# Nanobody substitutions against EspC

The target is excreted virulence factor EspC from Amycolatopsis.

Target sequence: MSDIEVALEALRSDAGTWDLAADNLNQARGIVAPLELGPREVMSYAAARGFDRRYNDMRAKLDSLLAQGAENFRGIAGSLLNGAAIYEQAEADHASHLGKLDGH

Starting nanobody, numbered sequentially along the chain: QVQLVEYGGGSVQAGGYLRLSCVASGSISSIVLTGWYRQAPGKERELVASILRSGYTNYADSVKGRFTISRDNAKNTVYLQMNSLKPEDTAVYYCAATGLGEHKGTYWGQGTQVTVSS

This is the structural model for those sequences.
């Protein structure tokens, strides 16, 4: 395997790692989503002080940060894969014989 | 192992639209990225739009808001809807797919010409 092929495999592997990290962040959003509180789910004293509203605001901000992180990680993965594709195409231009069959 | 066939290229007036299709066949289960790239005469090939297996899309700044990439997994087809076309969009458009593992590497279509007249 050439040094270029090793580097391209590393870029693709790194992209896979970033994409998996994005999956993990989105999975965490699935844990956060059902944790919304209503007034009846907190004690009356806490509801009177707006605990449910402040808690739900923090939950919404956390969900937004997780979503933003996942989106960023997928962008990194895409950039690595797109870069590998362009670089690989440039290297292949010198070596390619179009469509010949090895009938021999 | 992966074959890509582009459809939908042609000539159109500025402000017009085209829809490109890229149909994939062969050993496609390992594909993690599919996208459209373009190359104008005398220029380097550049990304236009790409879509990850996860559905995440990426666009060149020059086409944001005008082009849309989408995928139909049942037909193994990736589309590029090109709206509000400009003469600067004139190029050969290539479909490409990147695989991991056993079928690693990037597979390219033969390209389809898009010409936008002013």
């Amino acid at each position: 395997m050439s040094d270029i092929e090793v580097a391209l495999e590393a870029l693709r592997s790194d992209a896979g790692t970033w994409d998996l990290a994005a999956d993990n962040l989105n999975q965490a959003r699935g844990i956060v989503a059902p944790l919304e509180l209503g007034p009846r789910e907190v004690m009356s004293y806490a509801a009177a002080r707006g605990f449910d509203r402040r808690y739900n605001d923090m939950r919404a901000k956390l969900d937004s940060l997780l979503a933003q992180g996942a989106e960023n990680f997928r962008g990194i993965a895409g950039s690595l894969l797109n870069g590998a594709a362009i670089y690989e195409q440039a290297e292949a231009d010198h070596a390619s014989h179009l469509g010949k069959l090895d009938g021999h | 192992q992966v074959q890509l066939v582009e459809y939908g290229g042609g000539s159109v007036q500025a402000g017009g639209y085209l829809r490109l299709s890229c149909v994939a066949s062969g050993s496609i289960s390992s594909i993690v990225l599919t996208g459209w790239y373009r190359q104008a005469p005398g220029k380097e090939r550049e990304l236009v739009a790409s879509i990850l297996r996860s559905g995440y899309t990426n666009y060149a700044d020059s086409v944001k808001g005008r082009f849309t990439i989408s995928r139909d997994n049942a037909k193994n087809t990736v589309y590029l809807q090109m709206n509000s076309l400009k003469p600067e969009d004139t190029a050969v458009y290539y479909c490409a797919a990147t695989g991991l593992g056993e079928h690693k590497g990037t597979y390219w279509g033969q390209g389809t010409q898009v010409t936008v007249s002013s």

All structures and outcomes here are computed rather than measured, so every statement about binding is a prediction.

## Isoleucine in place of Thr98

The first design puts isoleucine in place of the binder's Thr98, a CDR3 residue that only grazes target Arg12, Leu81 and Ala85. It ranks higher than the start and becomes the running best. Ile98 rests against Leu81 and Ala85, probably because a larger, nonpolar side chain suits this hydrophobic patch.

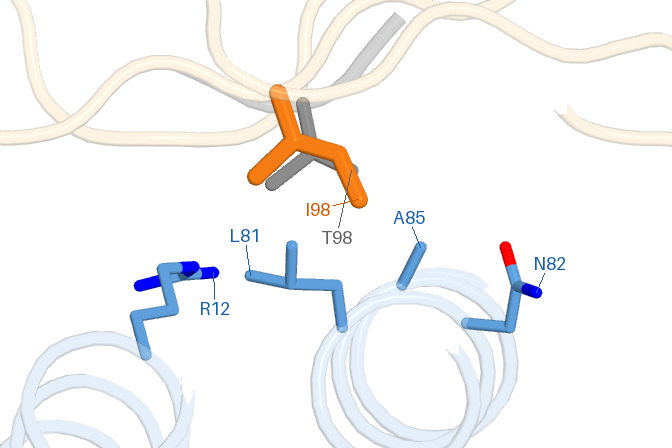
Isoleucine (orange) in place of Thr98 (gray), with target Arg12, Leu81, Asn82 and Ala85 in blue. Throughout, dashed lines are the polar contacts of just the one model drawn; the discussion ignores those that don't recur across predictions.

## Phenylalanine in place of Ser54

The binder's Ser54, which lies against target Arg74 from CDR2, becomes phenylalanine. The substitution is predicted to diminish binding sharply. No reliable bound arrangement emerges, possibly because the ring needs more room than the site offers.

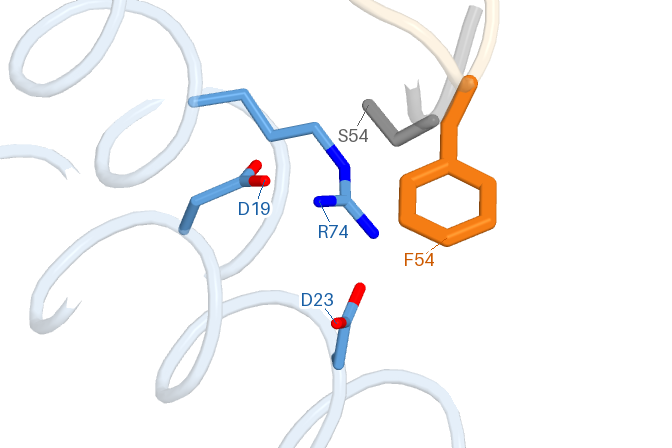
Phenylalanine in place of Ser54, with target Asp19, Asp23 and Arg74.

## Aspartate in place of Leu100

Aspartate replaces the binder's Leu100, a CDR3 residue in contact with target Arg12. The design ranks about level with the running best, and leucine stays. Asp100 forms no lasting target contact despite the nearby positive charge, which suggests that the leucine contact contributes little.

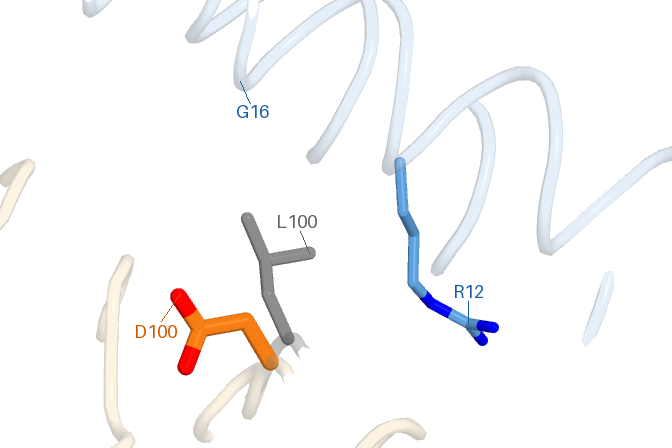
Aspartate in place of Leu100, with target Arg12 and Gly16.

## Phenylalanine in place of Ile98

This design has phenylalanine in place of the binder's Ile98, which touches target Leu81 and Ala85. It ranks far lower than the running best. Its placement on the target is uncertain, and the rigid ring may be the wrong shape for the patch.

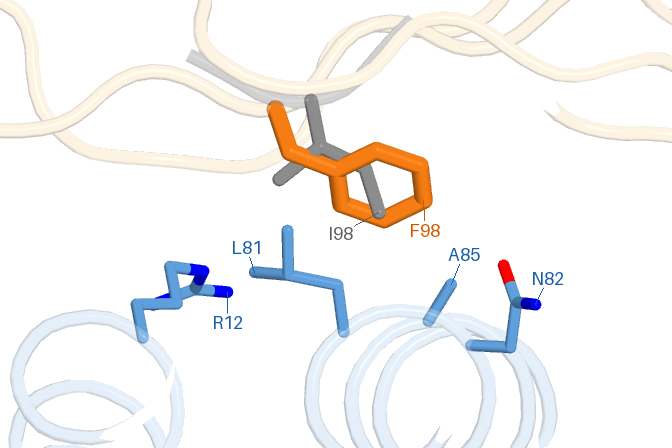
Phenylalanine in place of Ile98, with target Arg12, Leu81, Asn82 and Ala85.

## Tyrosine in place of Ser54

Tyrosine takes the place of the binder's Ser54, next to target Arg74. This is expected to hurt considerably, and the modelled complex is unreliable. Keeping a hydroxyl group does not rescue the ring, so bulk is the likely problem.

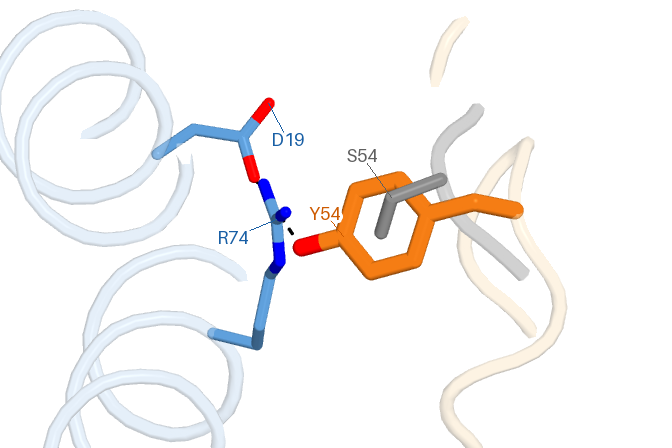
Tyrosine in place of Ser54, with target Asp19 and Arg74.

## Isoleucine in place of Thr106

In the binder's CDR3, Thr106 touches target Ala85 and hydrogen-bonds to Glu88. With isoleucine in its place, the design ranks far lower. Its contacts cannot be read with confidence. Isoleucine both removes the hydroxyl and adds bulk, and this design does not separate the two effects.

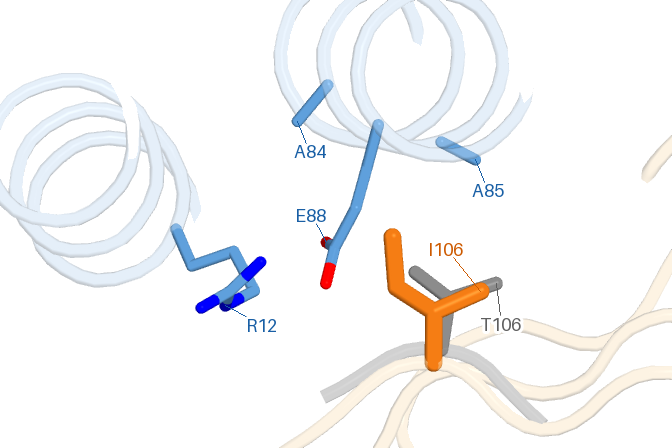
Isoleucine in place of Thr106, with target Arg12, Ala84, Ala85 and Glu88.

## Leucine in place of Ile98

Leucine replaces the binder's Ile98 at the patch formed by target Leu81 and Ala85. The substitution is predicted to diminish binding greatly, and no dependable docking results. Because the two residues are isomers, the position of the branch appears to matter beyond size or hydrophobicity.

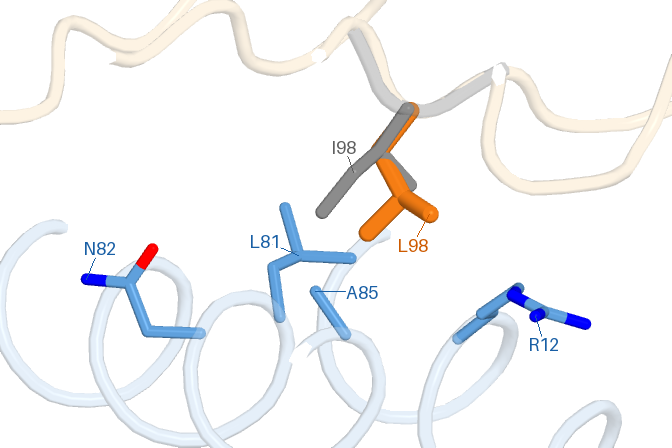
Leucine in place of Ile98, with target Arg12, Leu81, Asn82 and Ala85.

## Proline in place of Ile98

Here the binder's Ile98, still against target Leu81 and Ala85, becomes proline. The design ranks far lower, with no convincing position on the target. Proline restricts the backbone and lacks an amide hydrogen, so it may distort the base of CDR3.

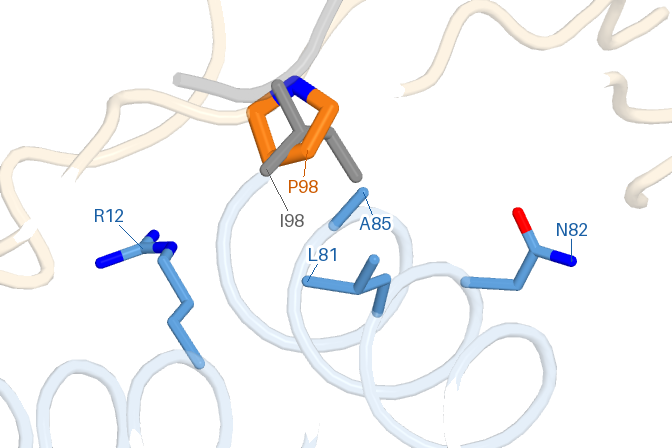
Proline in place of Ile98, laid onto the earlier design's pose, with target Arg12, Leu81, Asn82 and Ala85.

## Phenylalanine in place of Leu100

Phenylalanine stands in for the binder's Leu100, which leans on target Arg12. The substitution is expected to hurt. The ring keeps the Arg12 contact and also reaches target Gly16 and Leu81, so the contacts alone do not explain the decline.

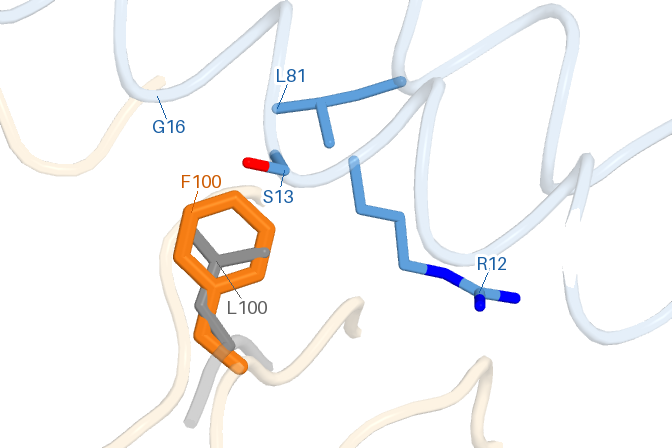
Phenylalanine in place of Leu100, with target Arg12, Ser13, Gly16 and Leu81.

## Tryptophan in place of Leu52

The binder's Leu52, in CDR2, sits against target Arg74. Tryptophan in its place is predicted to diminish binding severely. The bound arrangement is uncertain, perhaps because the large indole crowds this part of the interface.

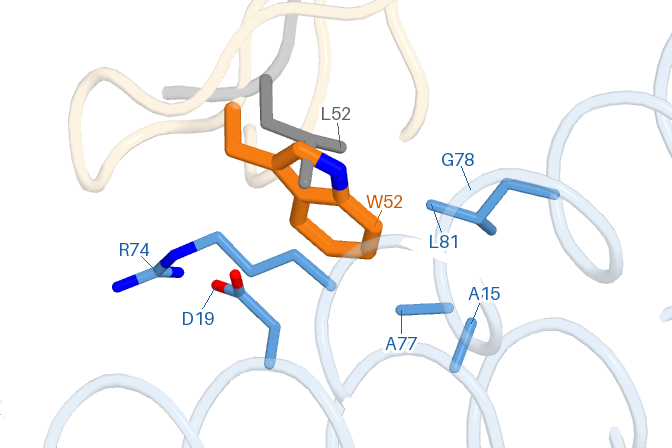
Tryptophan in place of Leu52, with target Ala15, Asp19, Arg74, Ala77, Gly78 and Leu81.

## Tyrosine in place of Asn58

Tyrosine replaces the binder's Asn58, a CDR2 residue that just brushes target Asn82. The design ranks lower than the running best. No trustworthy contacts are available, although a ring may fit poorly against the target helix here.

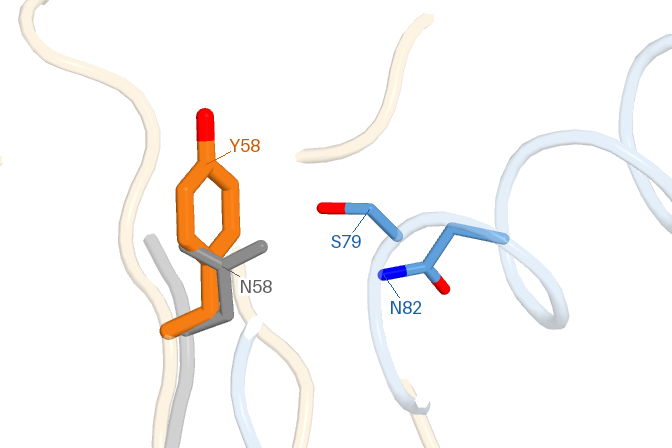
Tyrosine in place of Asn58, with target Ser79 and Asn82.

## Phenylalanine in place of Ser50

The binder's Ser50, which hydrogen-bonds to target Asn82 from CDR2, becomes phenylalanine. This is expected to hurt badly, and the binder cannot be placed reliably. The loss of the hydroxyl, the added bulk or both could be responsible.

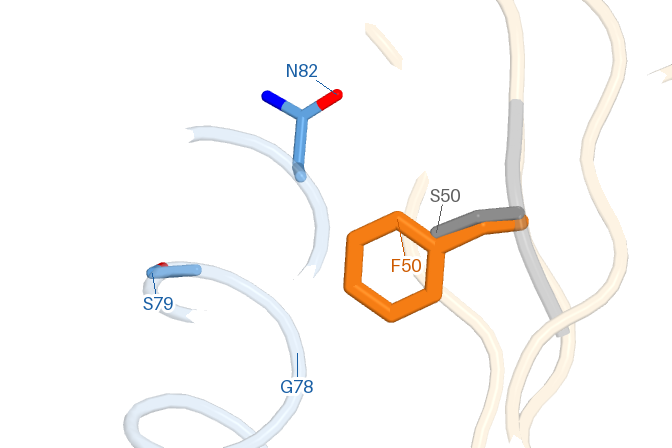
Phenylalanine in place of Ser50, with target Gly78, Ser79 and Asn82.

## Alanine, asparagine and glutamine in place of Tyr56, Lys104 and Gly105

The binder receives alanine in place of Tyr56, asparagine in place of Lys104 and glutamine in place of Gly105. Beforehand, Tyr56 covers target Glu71, Arg74 and Gly75, Lys104 forms a salt bridge with target Glu9, and Gly105 skims target Arg12.

The design ranks far lower and yields no dependable complex. Removing the broad tyrosine contact is a plausible cause, but the effects are mixed together. The running best still carries only the Ile98 substitution.

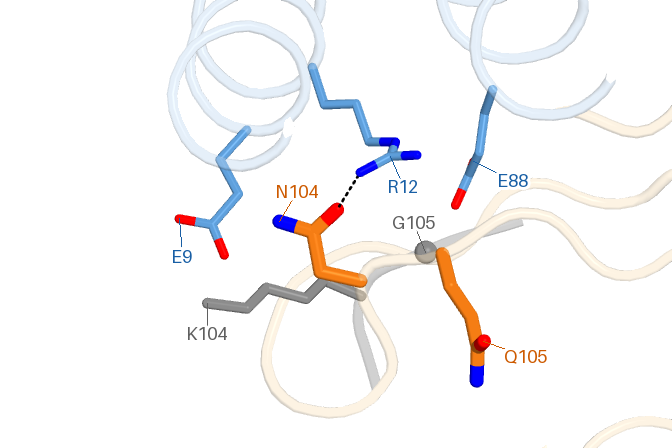
Asparagine in place of Lys104 and glutamine in place of Gly105, with target Glu9, Arg12 and Glu88.

## Asparagine in place of Lys104

Asparagine alone now replaces the binder's Lys104, the CDR3 salt-bridge partner of target Glu9. The substitution is predicted to boost binding and joins the running best.

Asn104 lies against target Glu9 and Arg12 and hydrogen-bonds to Arg12, Ser13 and the Glu9 backbone. Its short amide can both donate and accept hydrogen bonds, which may outweigh losing the salt bridge and the contact between binder Ile98 and target Ala85. The preceding design's decline therefore probably involves Ala56, Gln105 or both.

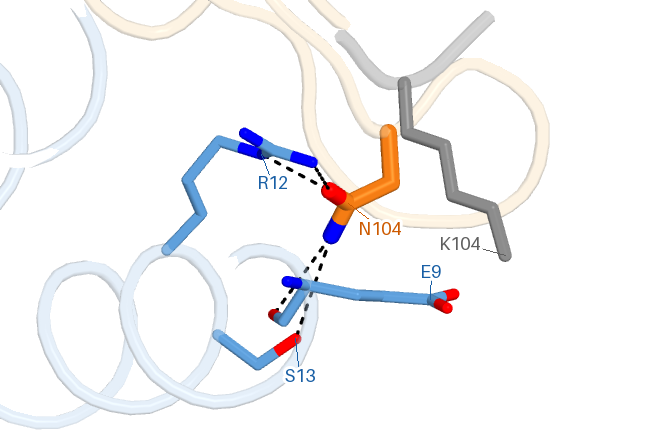
Asparagine in place of Lys104, with target Glu9, Arg12 and Ser13.

## Asparagine in place of Ser54

The binder's Ser54, beside target Arg74, becomes asparagine. This design ranks lower, so serine stays. Asn54 keeps the Arg74 contact and hydrogen-bonds to target Asp19, but binder Asn104 loses its bond to the target's Glu9 backbone. Even a modest enlargement here may shift how the binder sits.

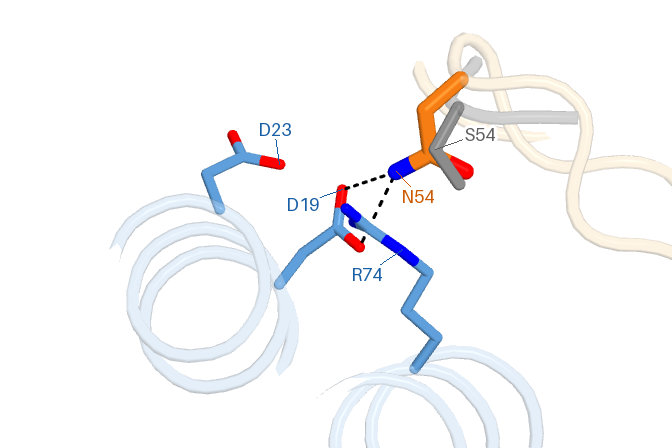
Asparagine in place of Ser54, with target Asp19, Asp23 and Arg74.

## Alanine, tyrosine and phenylalanine in place of Val32, Leu33 and Tyr56

This binder has alanine in place of Val32, tyrosine in place of Leu33 and phenylalanine in place of Tyr56. The original CDR1 residues both touch target Leu81, while Tyr56 meets target Glu71, Arg74 and Gly75. Predicted binding is essentially unchanged, and the substitutions are not kept.

Ala32 scarcely reaches Leu81, Tyr33 contacts target Leu81 and Asn82, and Phe56 preserves the tyrosine's contacts. Binder Arg53 gains salt bridges with target Asp19 and Asp23 but approaches the like-charged Arg74, and binder Ser50 loses its hydrogen bond to Asn82. The gains and losses may cancel.

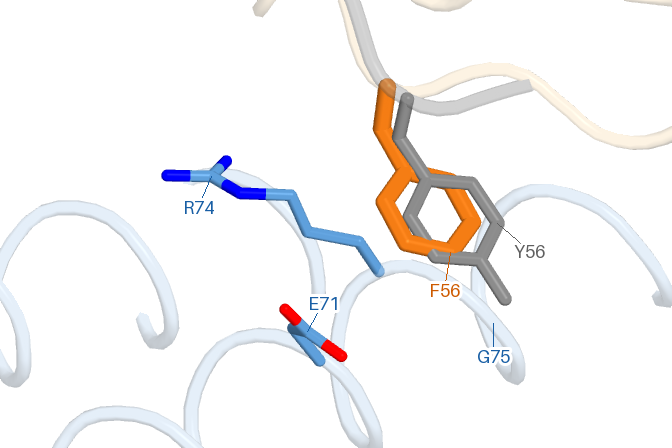
Phenylalanine in place of Tyr56, with target Glu71, Arg74 and Gly75.

## Isoleucine, glutamine and valine in place of Val32, Asn58 and Thr106

The binder takes isoleucine in place of Val32, glutamine in place of Asn58 and valine in place of Thr106. In the running best, Val32 touches target Leu81, Asn58 grazes target Asn82, and Thr106 meets target Ala85 and hydrogen-bonds to Glu88.

Together the substitutions are expected to help, and all are kept. Ile32 retains the Leu81 contact, while Val106 retains Ala85 without the Glu88 bond. Gln58 rests on target Gly78 and hydrogen-bonds to Ser79 and the Gly75 backbone. Its longer reach may contribute, but no substitution can be credited alone. Valine's acceptance hints that isoleucine at 106 suffers more from bulk than from the missing hydroxyl.

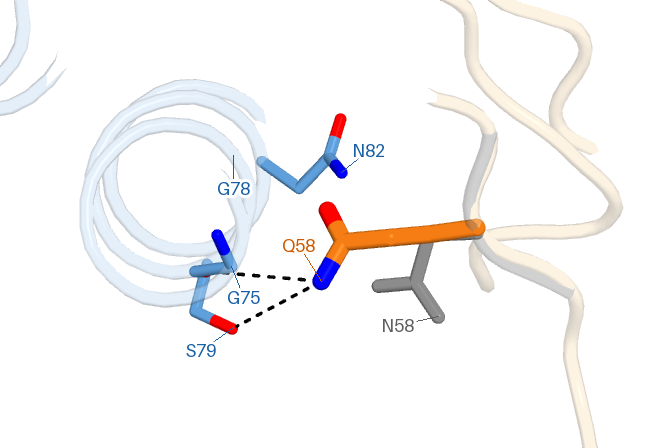
Glutamine in place of Asn58, with target Gly75, Gly78, Ser79 and Asn82.

## The resulting design

The overall best carries Ile32, Gln58, Ile98, Asn104 and Val106. It ranks far higher than the start, and its interface is predicted with moderate confidence.

Final sequence: QVQLVEYGGGSVQAGGYLRLSCVASGSISSIILTGWYRQAPGKERELVASILRSGYTQYADSVKGRFTISRDNAKNTVYLQMNSLKPEDTAVYYCAAIGLGEHNGVYWGQGTQVTVSS

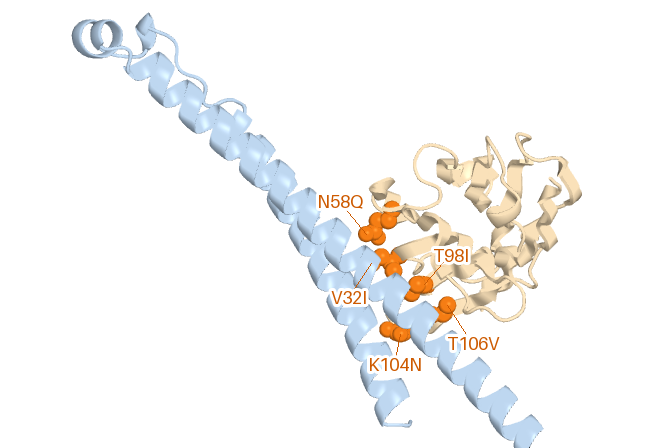
The final complex, with the target pale blue, the binder pale orange and side chains that differ from the start as orange spheres.

## What the predictions favor

The predictions favor compact nonpolar side chains over target Leu81 and Ala85, supplied by binder Ile32, Leu33, Ile98 and Val106. Shape matters most clearly at 98, where isoleucine outranks threonine and far outranks leucine, phenylalanine and proline. The binder's framework extends this surface, with Trp108 against target Ala85 and Gln89 and Tyr37 against target Ile86.

Around that patch, the favored design uses neutral hydrogen-bonding groups: binder Tyr37 and Ser50 for target Asn82, Asn104 for target Glu9 and Arg12, and Gln58 for target Gly75 and Ser79. Support for Gln58, Ile32 and Val106 comes only from their combination. Near target Arg74, the predictions favor keeping binder Leu52, a small Ser54 and probably an aromatic ring at 56.

The main thing to avoid is excess bulk. New aromatic rings at binder positions 50, 52, 54, 58, 98 and 100 all rank lower, as does isoleucine at 106. Extra contacts alone, as with Phe100 and Asn54, are not enough to boost predicted binding.